User: How does a small helical binder grip a surface where greasy side chains lie among charged ones, covering the former without stranding the latter away from water? The target is a SAM domain-containing protein from Cronobacter, and the design is a 64-residue minibinder.

Target sequence: MDAISDVLYQVERGVMALVCEGDLRKKMRRFWFESLMHVSSAALPEALQRELLLLRAPFSAPQARPVAAWSDEEVQQWLKALLGFYHRLSEQAFRENAGQKM

Starting binder: MSANQRFKALQARSRRRLRRTRRRLAADHDVGGPRHIAIYKEIRETLILLVEIEIILEEIVPPD

Modelled complex:
Amino acid sequence: MDAISDVLYQVERGVMALVCEGDLRKKMRRFWFESLMHVSSAALPEALQRELLLLRAPFSAPQARPVAAWSDEEVQQWLKALLGFYHRLSEQAFRENAGQKM
Amino acid sequence: MSANQRFKALQARSRRRLRRTRRRLAADHDVGGPRHIAIYKEIRETLILLVEIEIILEEIVPPD
């Protein structure tokens, strides 16, 4: 099993690219192809697996529209979901890597 | 200054902070040490803020 820290690292690299200068929708497309598409869910708790699937669905569905065609509301909703996922993923990975006695 | 302009200014400052902090991380070779961890946490906080700014800017009417 890949460690959750490997998943965090891969997602975080994508987030770094997402927040740089440039067109947001082009950066979201790049995030998909360079990070989100390749992330393994096997090391994630079930709730995080479900969040990851929801983040992927707009890109991978058979009827997926290009990000350039997404409404501002669709972009906002996706970014909010990404923020929550990244925050929860980071907390989970920190908890596991901090060597907590459980 | 408009709300849009204020958030874009904050975005620019936060992007600069991210670049500087990433350089500090690369220069700190004590991986796993308390300084390295603190710099890494600063990066995550800055990334979270930058994503929040993207959301806010998408809620504001486009500048044109």

Expert: It has to match both shape and polarity across a mostly helical site. Each candidate is compared with the baseline, meaning the best design so far. All the structures and binding outcomes here come from computation, and none from measurement.

User: How does R15K, in the binder's first helix, fare?

Expert: It ranks far lower, so Arg15 stays. Arginine hydrogen-bonds to the backbone of target Val19 and Cys20 and rests against Glu21. Lysine keeps only the Val19 bond. Both are positive, so the likely difference is arginine's broad guanidinium group, which can reach neighboring backbone carbonyls together.

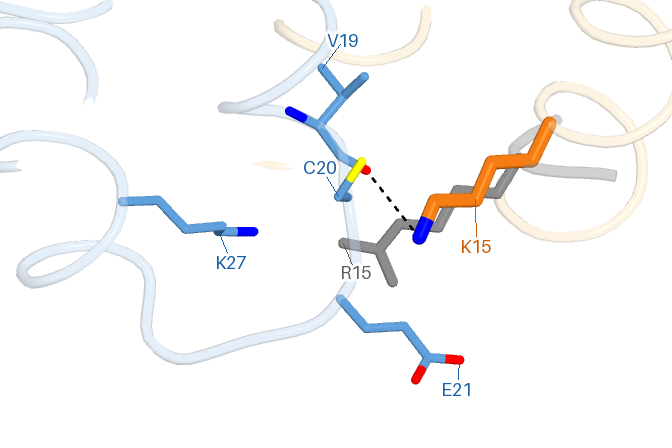
R15K is shown with the old side chain in gray, the new one in orange, and target Val19, Cys20, Glu21 and Lys27 in blue. In every panel, a dashed line is a polar contact in that particular model; a bond that most other predictions lack is treated as absent in the text.

User: What about Y40Q, in the second helix?

Expert: The predicted effect is positive, and this candidate becomes the baseline. Tyr40 lies against target Glu12 and hydrogen-bonds to it, whereas Gln40 makes no consistent target contact. Losing contacts does not itself explain a gain, but the ring may cost more to accommodate than its hydrogen bond repays.

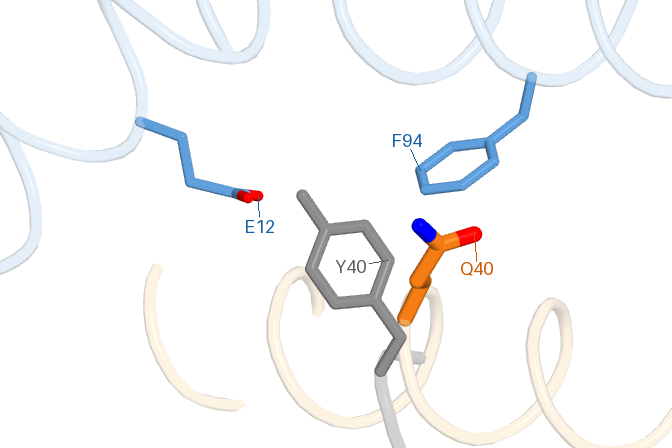
Y40Q is shown with target Glu12 and Phe94.

User: What does glutamine do at position 15, as R15Q?

Expert: It is predicted to weaken binding and is not kept. Gln15 retains the backbone bond to target Val19, but loses arginine's bond to Cys20 and its packing against Cys20 and Glu21. Removing a positive charge near target Lys27 apparently does not compensate.

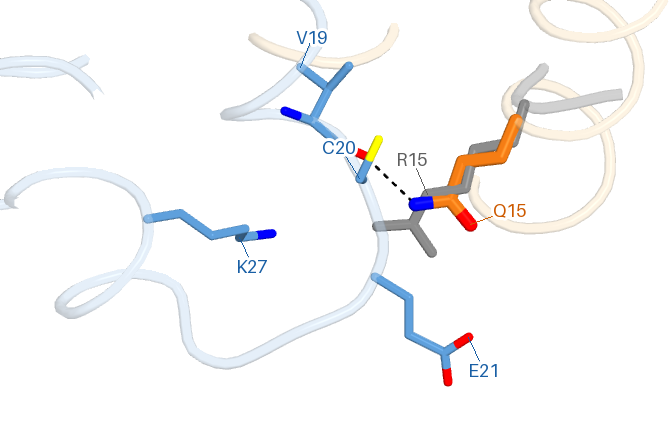
R15Q appears beside target Val19, Cys20, Glu21 and Lys27.

User: And V31Y, in the binder's loop?

Expert: The ranking is essentially unchanged, so Val31 remains. Neither valine nor the larger tyrosine has a lasting contact with the target, which fits the neutral result.

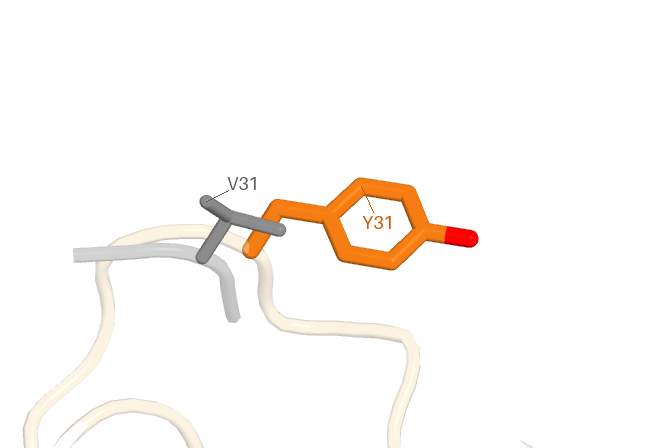
V31Y is shown with no target residue close enough to draw.

User: How does Q40F compare with the baseline?

Expert: It is computed to be strongly unfavorable, and Gln40 stays. Phe40 reaches target Leu8, where glutamine has no regular partner, yet the added contact brings no advantage. Both aromatic residues rank below glutamine here, suggesting that a bulky ring fits poorly. Phenylalanine also lacks the hydroxyl that lets tyrosine bond to target Glu12.

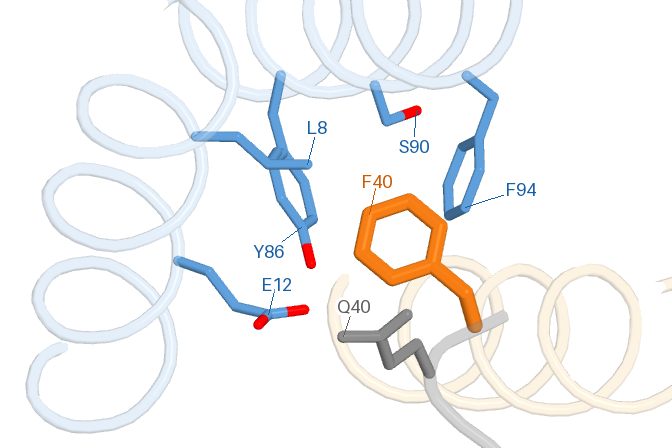
Q40F is drawn among target Leu8, Glu12, Tyr86, Ser90 and Phe94.

User: What happens with R15P?

Expert: The predicted effect is large and negative, so arginine is retained. Its contacts with target Val19, Cys20 and Glu21 give way to a proline whose placement is too uncertain to interpret. Proline has no backbone amide hydrogen and no long polar side chain, so it plausibly disturbs the first helix as well as forfeiting arginine's bonds.

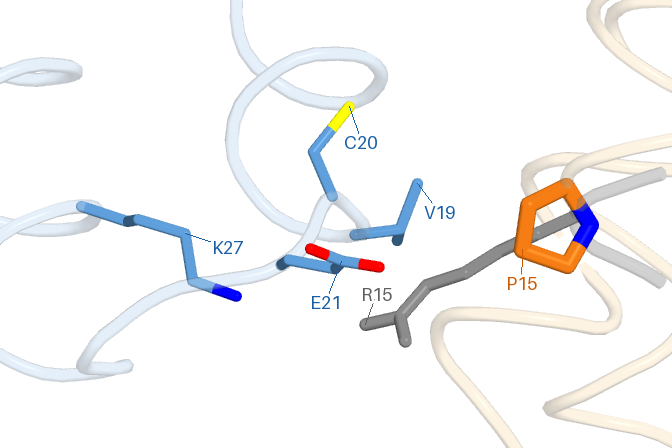
R15P is shown near target Val19, Cys20, Glu21 and Lys27.

User: What about E59F, toward the end of the second helix?

Expert: It ranks higher and joins Y40Q in the baseline. Glu59 forms a salt bridge with target Lys80, while Phe59 instead nestles against target Leu24, Asp72, Val75 and Gln76. Covering leucine, valine and the carbon portions of the polar residues is probably worth more than the ion pair.

Other contacts shift too. Binder Ile37 now meets target Phe94, while binder Ile48, Glu52 and Ile55 lose touch with target His87, Leu83 and Lys80, respectively.

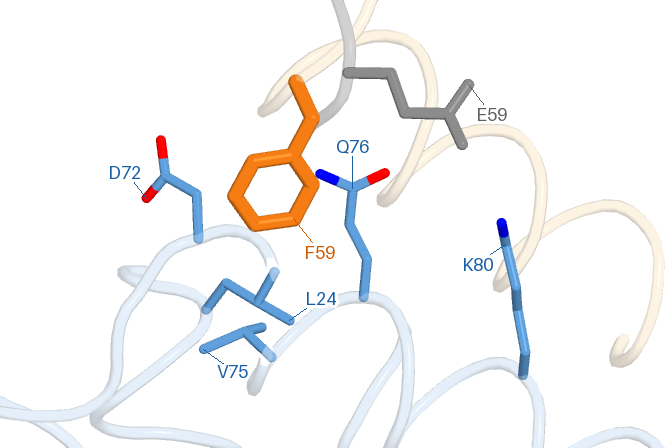
E59F is drawn with target Leu24, Asp72, Val75, Gln76 and Lys80.

User: How does K41R, earlier in that helix, do?

Expert: Its predicted effect is neutral, and Lys41 stays. Either side chain leans on target Phe94, probably through its carbon stem. Binder Arg44 trades packing against target Ser90 for a salt bridge with Glu12, and binder Ile55 picks up target Gln76, without a net benefit.

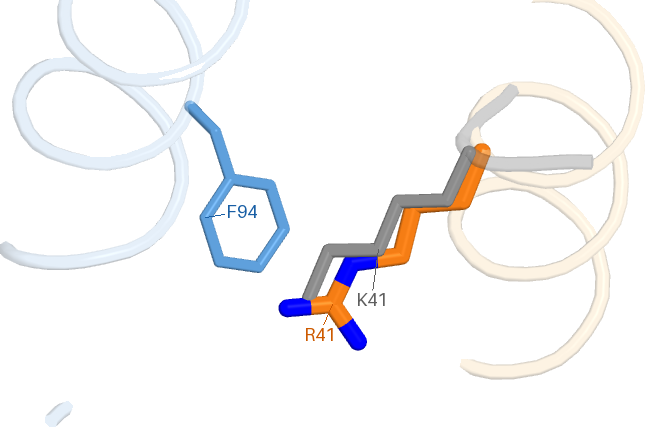
K41R appears beside target Phe94.

User: And I55L, also in the second helix?

Expert: This candidate ranks about level with the baseline, which keeps Ile55. Both isomers contact target Leu79, and leucine also reaches Gln76. The position seems to accept either branching pattern in a hydrophobic side chain of this size.

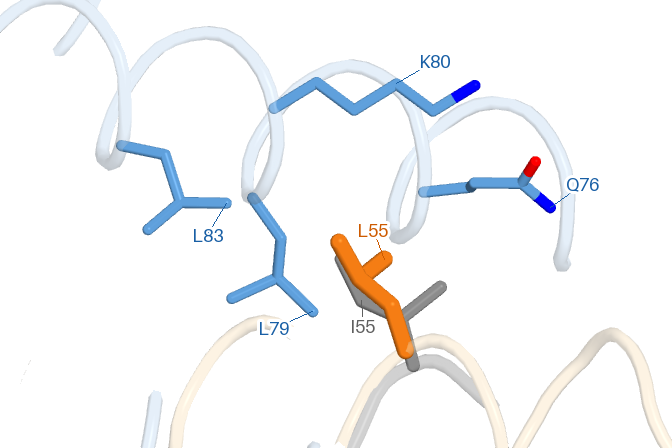
I55L is shown with target Gln76, Leu79, Lys80 and Leu83.

User: What does I43V do in the same helix?

Expert: Predicted binding hardly changes, so Ile43 remains. Isoleucine and valine both only graze target Glu12 and Met16, so trimming a carbon presumably uncovers little of the interface.

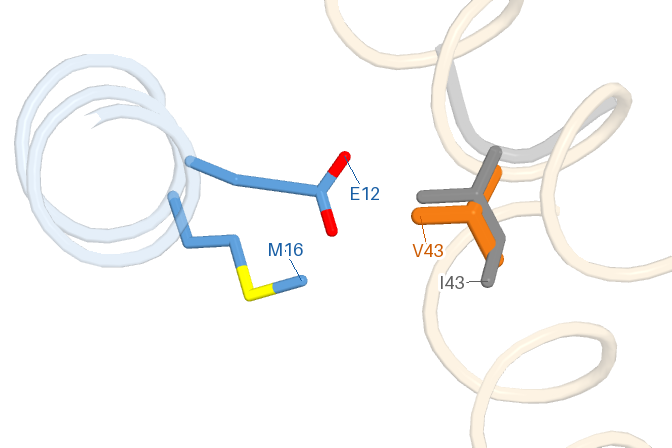
I43V is drawn near target Glu12 and Met16.

User: What about E54D, farther along that helix?

Expert: It is computed to be about neutral and is not carried forward. Aspartate preserves the salt bridge that Glu54 makes with target Lys27. The flexible lysine can probably meet an acid of either length.

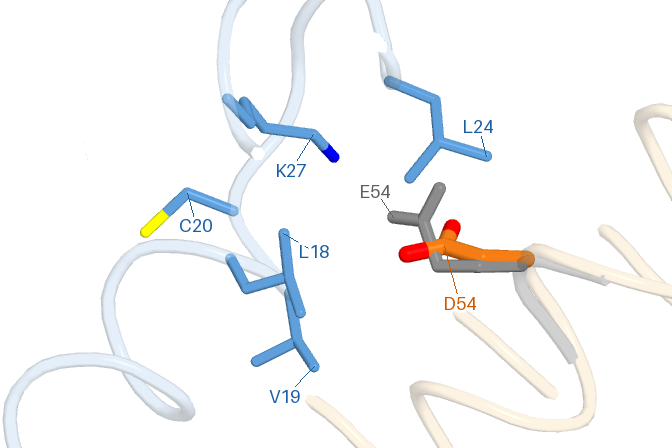
E54D appears with target Leu18, Val19, Cys20, Leu24 and Lys27.

User: How does L47K, in the middle of the second helix, fare?

Expert: It is predicted to weaken binding greatly, and Leu47 stays. Leucine sits among target Glu12, Val15, Met16 and Tyr86. Lysine still touches Val15 and Met16 and hydrogen-bonds to the Glu12 backbone, but loses Tyr86 and forms no salt bridge. The likely penalty is drawing a charge out of water into a largely nonpolar patch. Elsewhere, binder Leu18 gains contact with target Met16, and binder Lys41 leaves target Phe94.

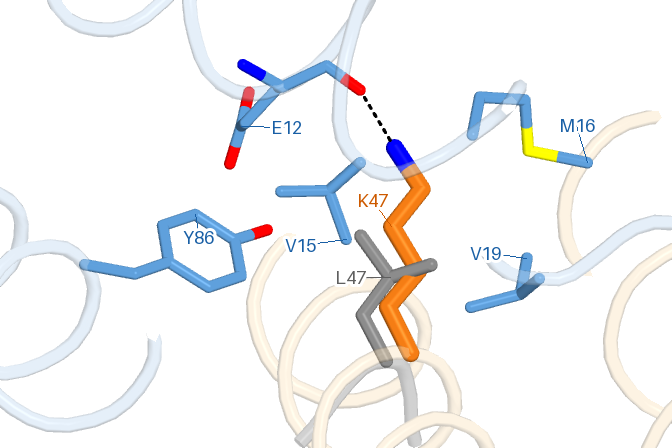
L47K is shown among target Glu12, Val15, Met16, Val19 and Tyr86.

User: Returning to position 54, what about E54Y?

Expert: That substitution ranks lower, so Glu54 is kept. Tyrosine replaces the salt bridge to target Lys27 with a hydrogen bond, bonds to the Gly22 backbone, and lies against Val19 and Leu24. Binder Ile48, Glu52 and Ile55 also regain target His87, Leu83 and Lys80. Since aspartate is tolerated, negative charge here seems more valuable than these added contacts.

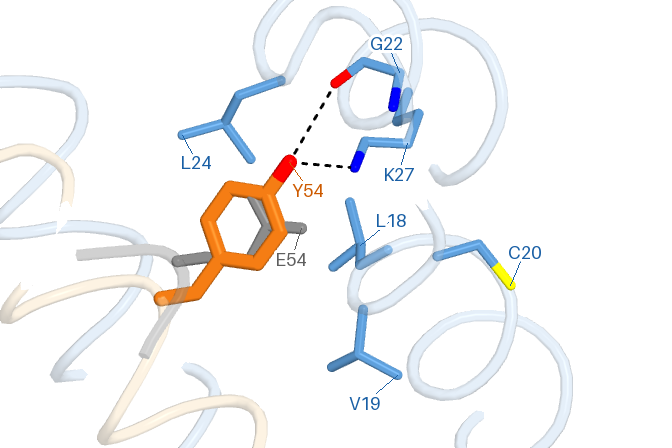
E54Y is drawn with target Leu18, Val19, Cys20, Gly22, Leu24 and Lys27.

User: And L50F, one helical turn earlier?

Expert: The predicted effect is negative, leaving Leu50 in place. Both residues rest on target Val19. With phenylalanine, binder Leu18 also meets Val19, while binder Arg15 loses its bond to target Cys20 and is no longer near Lys27. The larger ring may nudge the first helix into a poorer fit.

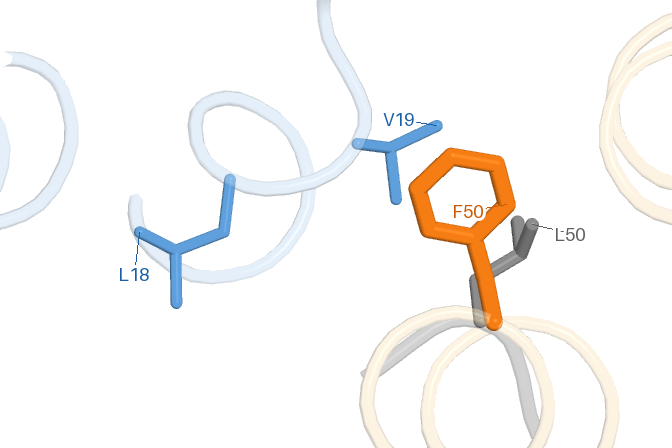
L50F appears beside target Leu18 and Val19.

User: What does G33S do in the binder's loop?

Expert: It makes no appreciable difference to the ranking, and Gly33 stays. Neither residue engages the target consistently, and the loop apparently tolerates losing some of glycine's flexibility.

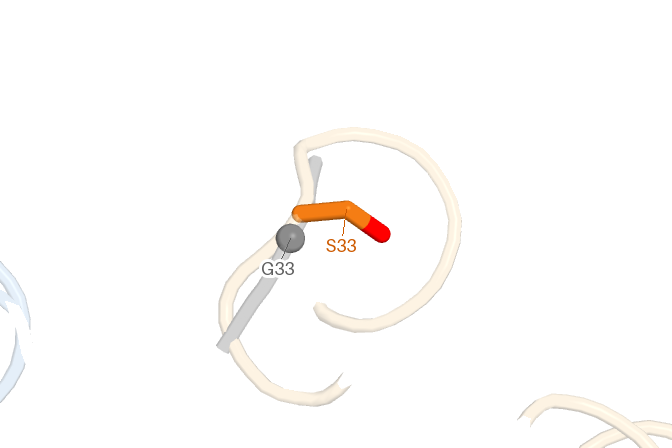
G33S is shown without target residues, as none is near enough.

User: How about E45D, in the second helix?

Expert: It is computed to be favorable and enters the baseline. Neither Glu45 nor Asp45 holds a contact with the target, so direct interactions do not explain the gain. Elsewhere, binder Asp30 gains a salt bridge with target Lys101, and binder Ile37 and Arg44 meet target Ala98 and His87, respectively. Binder Arg15 loses its bond to target Cys20 and its proximity to Lys27. A change in how the binder sits may be responsible.

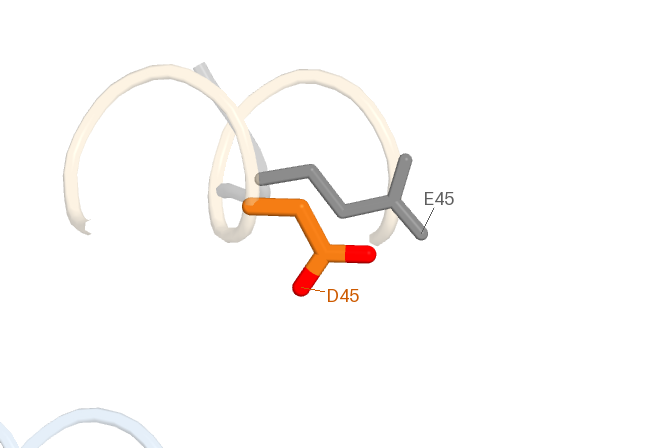
E45D is shown with no target residue within drawing range.

User: Which design ranks highest overall?

Expert: The one carrying Y40Q, E45D and E59F. It ranks far higher than the start, and its interface is predicted with confidence.

Final binder: MSANQRFKALQARSRRRLRRTRRRLAADHDVGGPRHIAIQKEIRDTLILLVEIEIILEFIVPPD

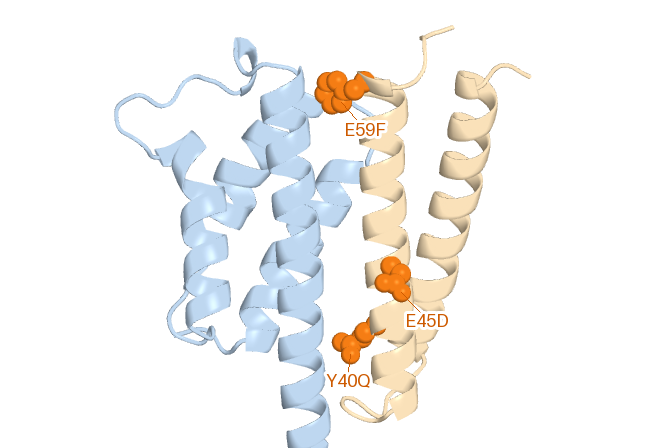
The whole final complex shows the target in pale blue, the binder in pale orange, and the Y40Q, E45D and E59F side chains as orange spheres.

User: What does this target want from a binder?

Expert: The predictions favor a hydrophobic stripe along the binder's second helix. Leu47 sits against target Val15, Met16 and Tyr86, and Leu50 against target Val19. Binder Ile48, Val51 and Ile55 cover target Leu83 and Leu79, and an aromatic Phe59 extends the stripe to target Leu24 and Val75. At the other end, binder Ile37, Gln40 and Lys41 gather around target Phe94 in the final model.

Around that stripe, the predictions favor arginine at 15 for the target backbone near Val19, an acid at 54 for target Lys27, and aspartate over glutamate at 45. Binder Arg44 and Asp30 pair with target Glu91 and Lys101, though no substitution tests them.

The changes to avoid are lysine at 47, aromatic rings at 40, 50 or 54, and lysine, glutamine or proline at 15. Extra contacts alone do not predict a higher rank, so each side chain should suit the size and charge of the patch it faces.